# Nanobody substitutions against a Fundulus heteroclitus CARD domain-containing protein

The binder covers a mostly helical surface of a CARD domain-containing protein from Fundulus heteroclitus, where acidic side chains lie beside a histidine and a few aliphatic residues. The binder is a 114-residue nanobody (VHH). All structures and outcomes here come from structure prediction, with no binding measured.

Target sequence: ITRVSADEQLREHRTKIIDGISEPVLKSLLDKLLEIEVLSDAEREEIEKEKTRGDKARVLVDMVRRKGNDASSDMIHLLTELDPFFSEHLGLM

Starting nanobody: QVQLVETGGGLVQPGGSLRLSCTASGFTLSSHLMTWYRQAPGKQRELVAVIYSRGGHTNYTDSVRGRFTISRDNTKNMVYLQMNSLKPEDTAVYYCNVKFQNSWGQGTQVTVSS

Numbering is sequential along each chain and follows no antibody scheme. At the start, the nanobody's CDR1 and CDR2 face target Ile36, Glu37, Asp70, Asp74, His77 and Leu78, with framework Leu47 also against His77, while CDR3 reaches Gln9 and Ile76. Substitutions always refer to the nanobody, and each variant is compared with the parent sequence, the best design up to that point.

## p.Leu33Ser + p.Ser53Tyr

This variant ranks far worse and has no reliable pose. In the parent sequence, CDR1 Leu33 rests against target Asp74 and His77, while CDR2 Ser53 touches Asp70 and hydrogen-bonds to Asp74, including through its backbone. Serine may leave a gap at 33 and tyrosine may crowd 53, but the two effects cannot be separated.

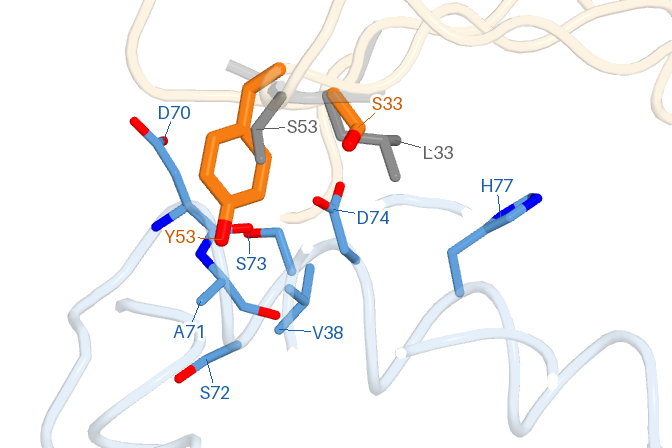
p.Leu33Ser + p.Ser53Tyr overlaid on the parent pose near target Asp70, Asp74 and His77, with old side chains gray, new ones orange and target residues blue. Dashes in these pictures mark polar contacts in a single prediction; the text follows the consensus of the predictions, so the two can differ.

## p.Val50His + p.His57Trp

Predicted affinity decreases sharply with these CDR2 substitutions, and the model cannot place the nanobody confidently. Val50 normally contacts target His77, and His57 lies against Ile36 and Glu37, hydrogen-bonding to the latter. Both replacements are larger, so crowding is plausible at either site.

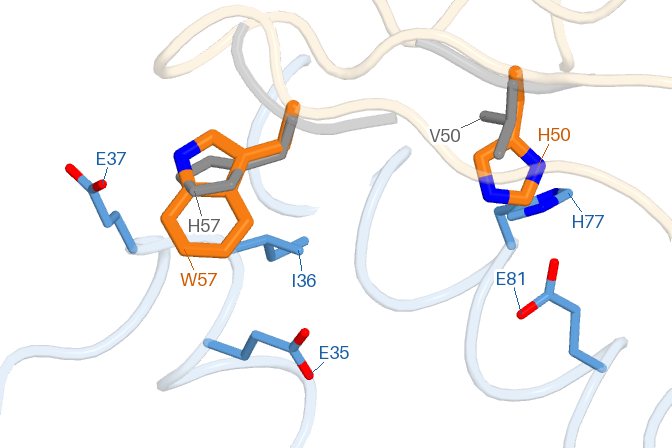
p.Val50His + p.His57Trp overlaid on the parent pose near target Ile36, Glu37 and His77.

## p.Ser53Gly + p.Phe100Leu

The pair is computed to be strongly unfavorable, leaving the docking uncertain. Glycine removes the hydroxyl that Ser53 offers target Asp74 and makes the loop more flexible. Leucine removes the CDR3 ring that lies against target Gln9 and Ile76. Either loss could matter.

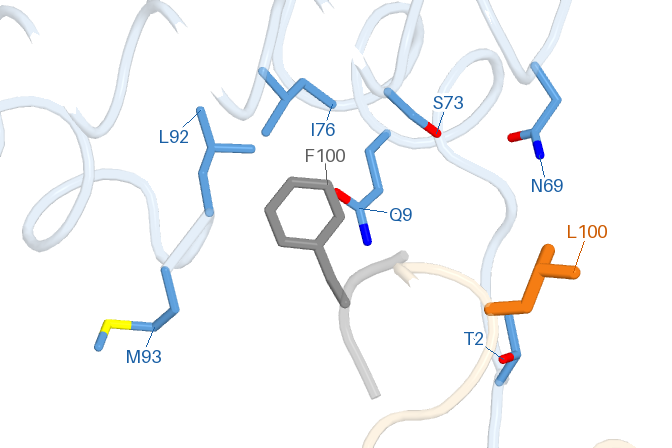
p.Phe100Leu overlaid on the parent pose near target Gln9 and Ile76.

## p.Lys99Pro + p.Asn102Thr

This CDR3 variant outperforms the starting design in silico and becomes the parent sequence. Lys99 only grazes target Ser73, and Asn102 only grazes Arg3, whereas Pro99 and Thr102 settle against those respective residues. Nanobody Phe100 leaves Ile76 and gains a backbone-to-backbone hydrogen bond with Arg3. Proline may stiffen the loop in a shape suited to the target's N-terminus, though neither substitution is tested alone.

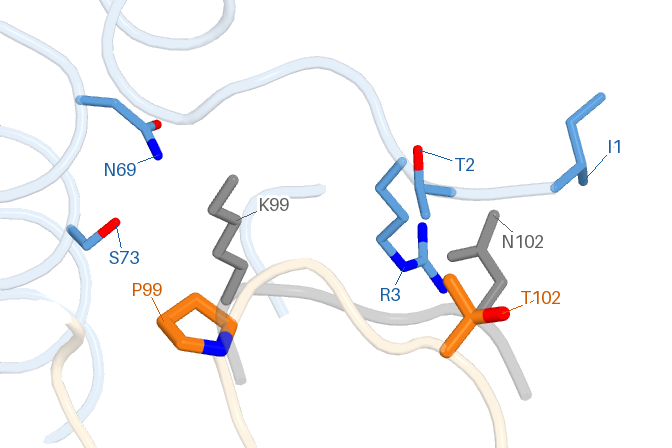
p.Lys99Pro + p.Asn102Thr beside target Arg3 and Ser73.

## p.Ser31Asn + p.Phe100Asn

The variant ranks much worse, and its pose shifts. CDR1 Ser31 had hydrogen-bonded to target Asp70, and Phe100 to the Arg3 backbone, but neither asparagine holds a consistent contact. Nanobody His32 also loses its bond to Asp70, Arg54 its bond to the Glu37 backbone, and Thr102 its contact with Arg3. Although asparagine can hydrogen-bond, that ability does not preserve the interface here.

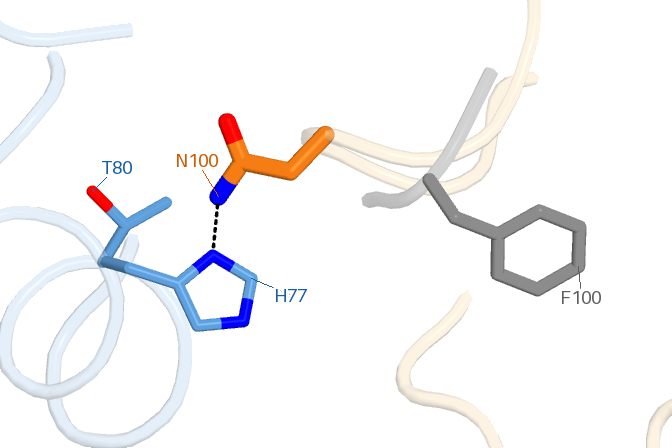
p.Phe100Asn near target His77 and Thr80, with the parent nanobody overlaid on the new pose.

## p.Leu33His + p.Tyr52Val

Here predicted affinity decreases steeply, and no dependable complex emerges. CDR2 Tyr52 spans target Ile36, Asp74, His77 and Leu78, a reach that valine probably cannot match. Histidine simultaneously replaces Leu33 with a polar ring beside Asp74 and His77, so the cause remains ambiguous.

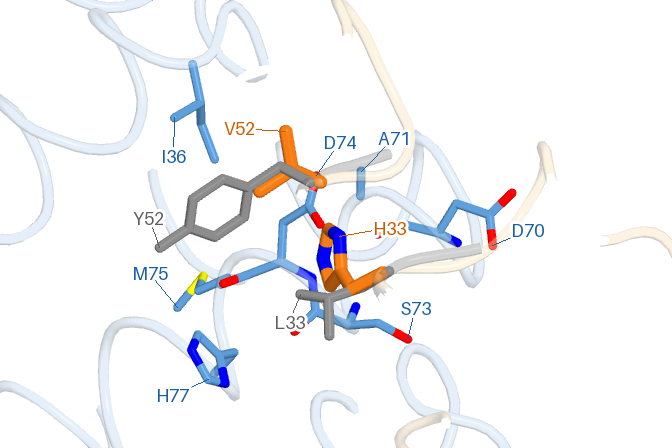
p.Leu33His + p.Tyr52Val overlaid on the parent pose near target Ile36, Asp74 and His77.

## p.Tyr52Met

On its own, p.Tyr52Met underperforms severely in silico and yields no trustworthy pose. Methionine is hydrophobic and fairly long, but it lacks tyrosine's flat ring and hydroxyl. This suggests that the site formed by target Ile36, Asp74, His77 and Leu78 needs a particular shape or polarity as well as hydrophobic bulk.

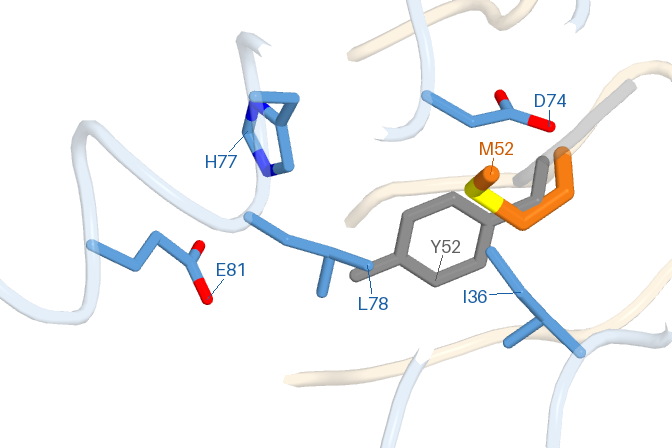
p.Tyr52Met overlaid on the parent pose near target Ile36, Asp74, His77 and Leu78.

## p.Tyr52Leu + p.Ser53Lys

This combination ranks far below the parent sequence, with its placement unresolved. Lysine might complement target Asp70 and Asp74, but it is much longer than the serine that fits against them. Since leucine also removes the Tyr52 ring from Ile36, His77 and Leu78, the result says little about lysine itself.

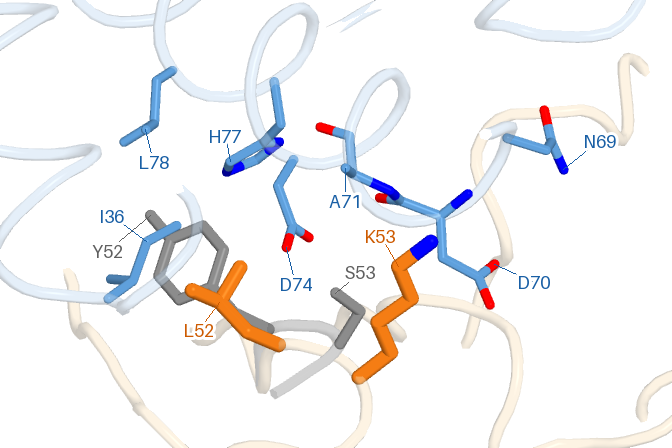
p.Tyr52Leu + p.Ser53Lys overlaid on the parent pose near target Asp70, Asp74, His77 and Leu78.

## p.Val50Ile + p.Ser53Gly

These substitutions are computed to be highly unfavorable, and the pose is again uncertain. Isoleucine adds just one carbon to the valine against target His77, while glycine strips away the serine hydroxyl beside Asp74. Both variants containing Gly53 fare badly, which points toward the serine without isolating it.

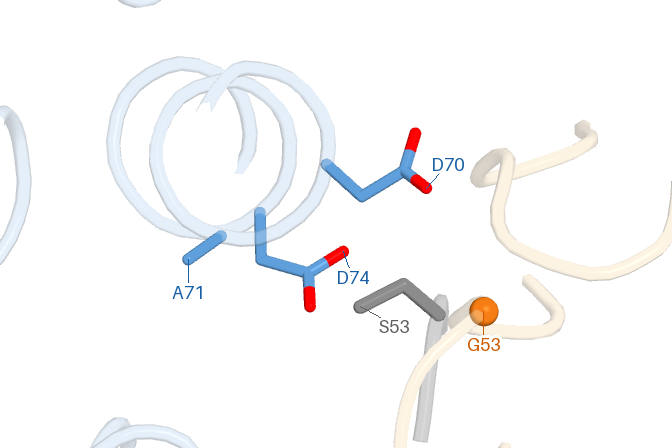
p.Ser53Gly overlaid on the parent pose near target Asp70, Ala71 and Asp74.

## p.Leu33Phe + p.Phe100Arg

Predicted affinity decreases greatly for this pair, with no convincing binding mode. Phenylalanine may be too bulky for Leu33's place against target Asp74 and His77. Arginine brings a positive charge to the position whose backbone bonds to target Arg3, so repulsion is another possibility.

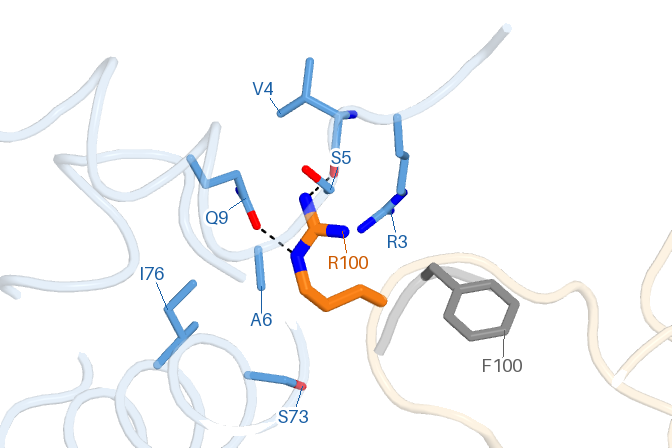
p.Phe100Arg near target Arg3, Gln9 and Ile76.

## p.Ser31Phe + p.Leu33Ile

The variant ranks worse and is set aside. Phe31 has no hydroxyl to reproduce serine's hydrogen bond and merely brushes target Asp70. Ile33 contacts Ser73 and His77, where leucine contacted Asp74 and His77. Nanobody Phe100 also loses its backbone bond to Arg3. The lost hydrogen bonds and altered packing could each contribute.

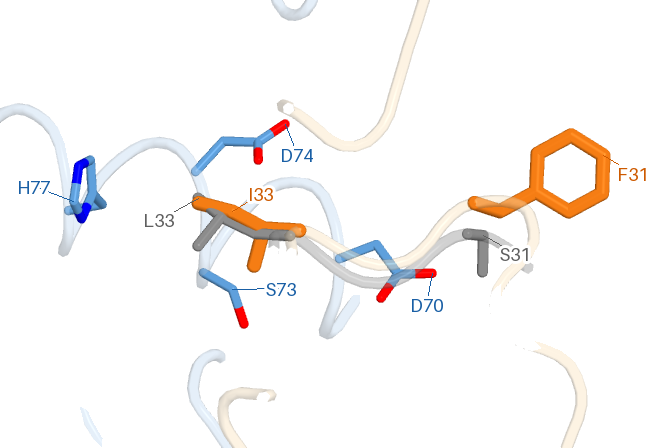
p.Ser31Phe + p.Leu33Ile beside target Asp70, Ser73, Asp74 and His77.

## p.Ser30Lys + p.His32Lys

Predicted affinity increases with these CDR1 substitutions, and both join Pro99 and Thr102 in the parent sequence. Lys32 turns histidine's hydrogen bond with target Asp70 into a salt bridge, and nanobody Arg54 gains packing against Glu37. Position 30 has no persistent target contact as either serine or lysine. The salt bridge is the likeliest explanation, although Lys30 could help through longer-range attraction to this acidic surface.

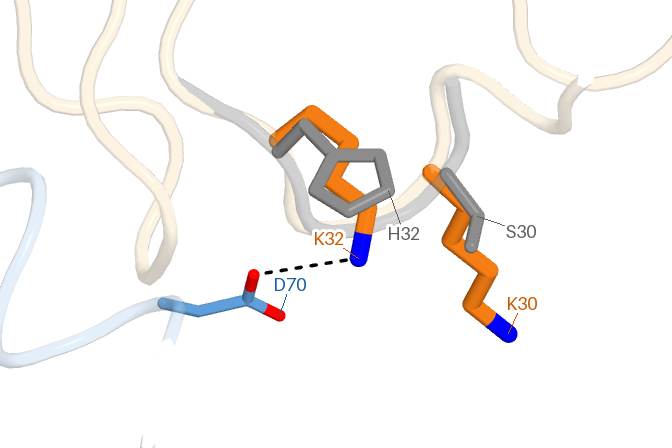
p.Ser30Lys + p.His32Lys with target Asp70.

## p.His57Tyr

This single substitution underperforms in silico, so His57 stays. Tyrosine retains the contacts with target Ile36 and Glu37, including the hydrogen bond, and adds packing on Glu35 and a bond to its backbone. Nanobody Tyr52 and Asn59 gain hydrogen bonds to Glu81, and Phe100 contacts Gln9.

However, Ser31 loses its bond to target Asp70, and Pro99 loses both a backbone bond to Arg3 and its packing on Ser73. The larger ring may favor one edge of the interface at the expense of the other, showing that added local contacts need not improve a design.

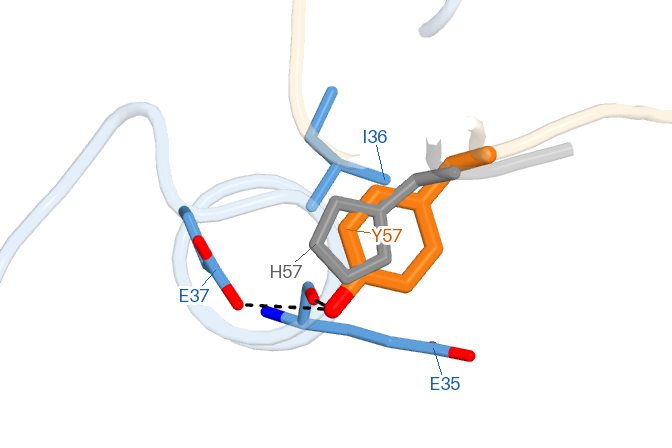
p.His57Tyr beside target Glu35, Ile36 and Glu37.

## p.Leu33Met + p.Phe100Ala

The pair is computed to be very unfavorable. Leu33 covers target Ser73, Asp74 and His77 in the parent sequence, but methionine keeps only His77, and nanobody Ser31 loses its bond to Asp70. Phe100 by now only skims target Ile1, Thr2 and Arg3, and alanine skims Arg3 alone. The contacts point toward position 33, though the phenylalanine could also support the shape of CDR3.

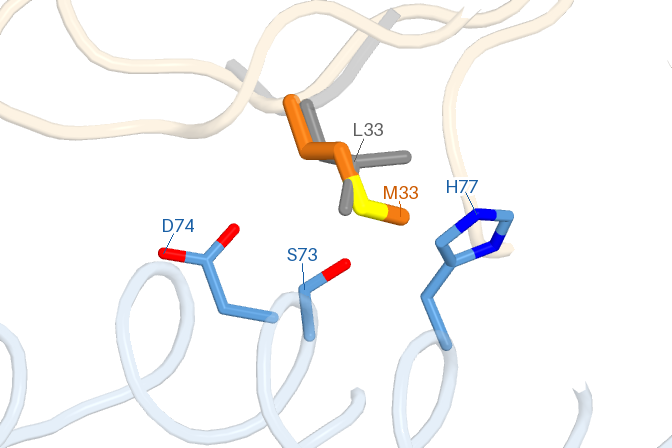
p.Leu33Met beside target Ser73, Asp74 and His77.

## p.Leu29Val

This variant ranks better, and Val29 is carried into the parent sequence. Neither leucine nor valine at this CDR1 position makes a lasting target contact, and nanobody Pro99 loses its packing on target Ser73. The contacts do not explain the gain, which might come from a change in how CDR1 folds.

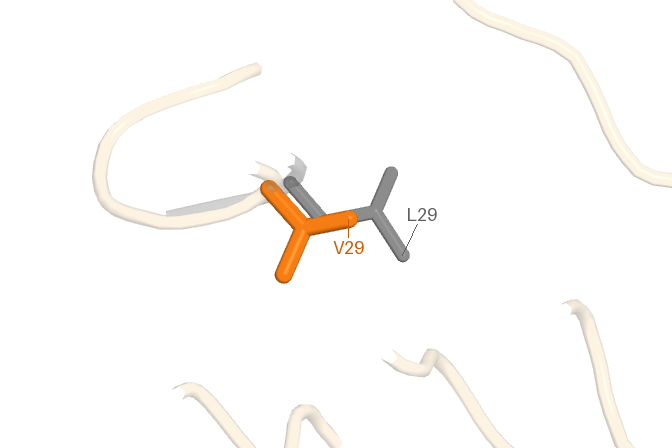
p.Leu29Val, with no target residue close enough to be drawn.

## p.Lys32Thr + p.Tyr52Ile

Together these substitutions rank far worse and give no credible pose. Threonine cannot form Lys32's salt bridge with target Asp70, and isoleucine lacks the ring that spans Ile36, Asp74, His77 and Leu78. Given the result with Met52, losing the tyrosine may be enough.

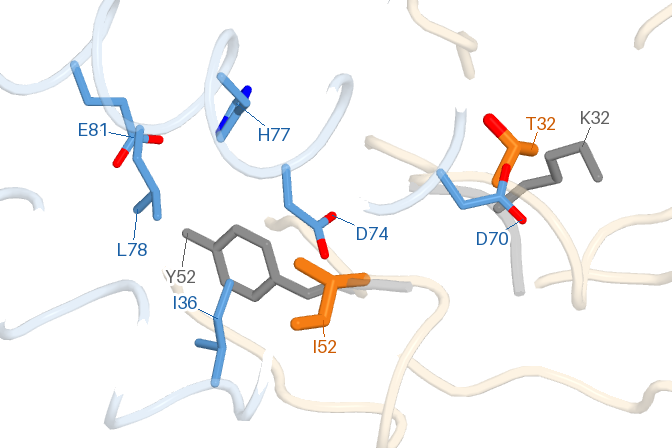
p.Lys32Thr + p.Tyr52Ile overlaid on the parent pose near target Ile36, Asp70, Asp74 and His77.

## p.Leu33Ala + p.Tyr52Trp

The variant underperforms by a wide margin in silico, and its docking is unreliable. Alanine shortens the side chain covering target Ser73, Asp74 and His77. Tryptophan keeps position 52 aromatic but may be too large for the site beside Ile36 and Leu78. With both changed, tryptophan's own effect is unknown.

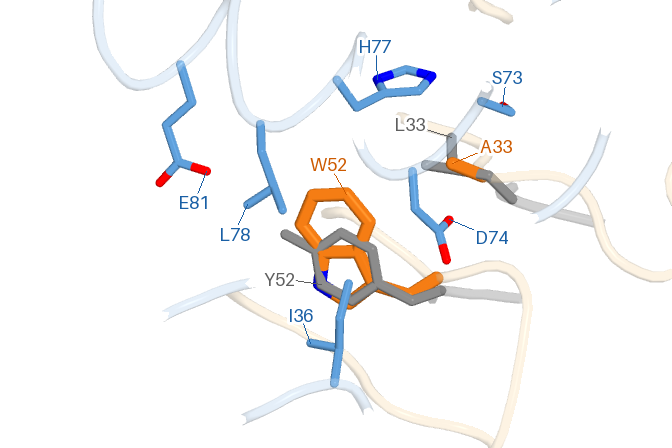
p.Leu33Ala + p.Tyr52Trp near target Ile36, Asp74, His77 and Leu78.

## The resulting design and the target's preferences

The best design carries p.Leu29Val + p.Ser30Lys + p.His32Lys + p.Lys99Pro + p.Asn102Thr. It ranks far better than the start, and its interface is predicted with confidence.

Final nanobody: QVQLVETGGGLVQPGGSLRLSCTASGFTVKSKLMTWYRQAPGKQRELVAVIYSRGGHTNYTDSVRGRFTISRDNTKNMVYLQMNSLKPEDTAVYYCNVPFQTSWGQGTQVTVSS

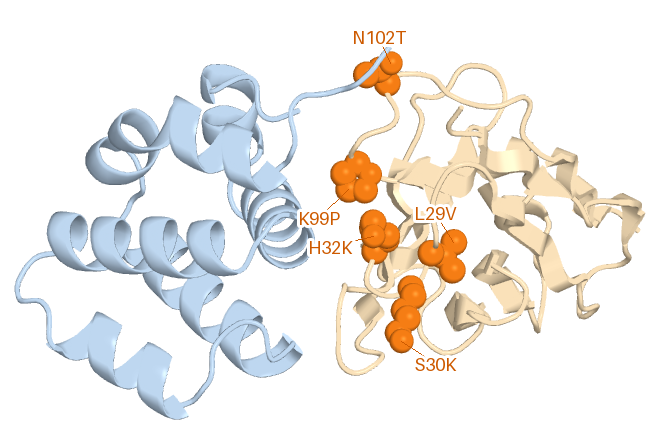
The final complex, with the target pale blue, the nanobody pale orange and side chains that differ from the start as orange spheres.

The predictions favor keeping the core around target Asp74 and His77. The clearest case is nanobody Tyr52, which also reaches Ile36 and Leu78: every variant replacing it loses a reliable pose. They also favor medium-sized aliphatic Leu33 and small, polar Ser53, with Val50 and Leu47 against His77. That evidence is weaker, because positions 33, 50 and 53 change only in pairs and 47 is untested.

At the edges, the predictions favor a hydroxyl at nanobody position 31 and a positive charge at 32, both facing target Asp70. Target Glu37 is served by His57, preferred over tyrosine, and by Arg54, which bonds to its backbone and touches Val38 despite lying near the like-charged Lys67. In CDR3, Pro99 and Thr102 are favored as a pair, with threonine against target Arg3. Val29 and Lys30 accompany the gains without steady target contact.

The predictions argue against replacing Tyr52, resizing the side chains at 33 and 53, or gaining peripheral contacts at the cost of those with Asp70 and Arg3. They also counsel caution at Phe100, since every paired variant that replaces it ranks far worse.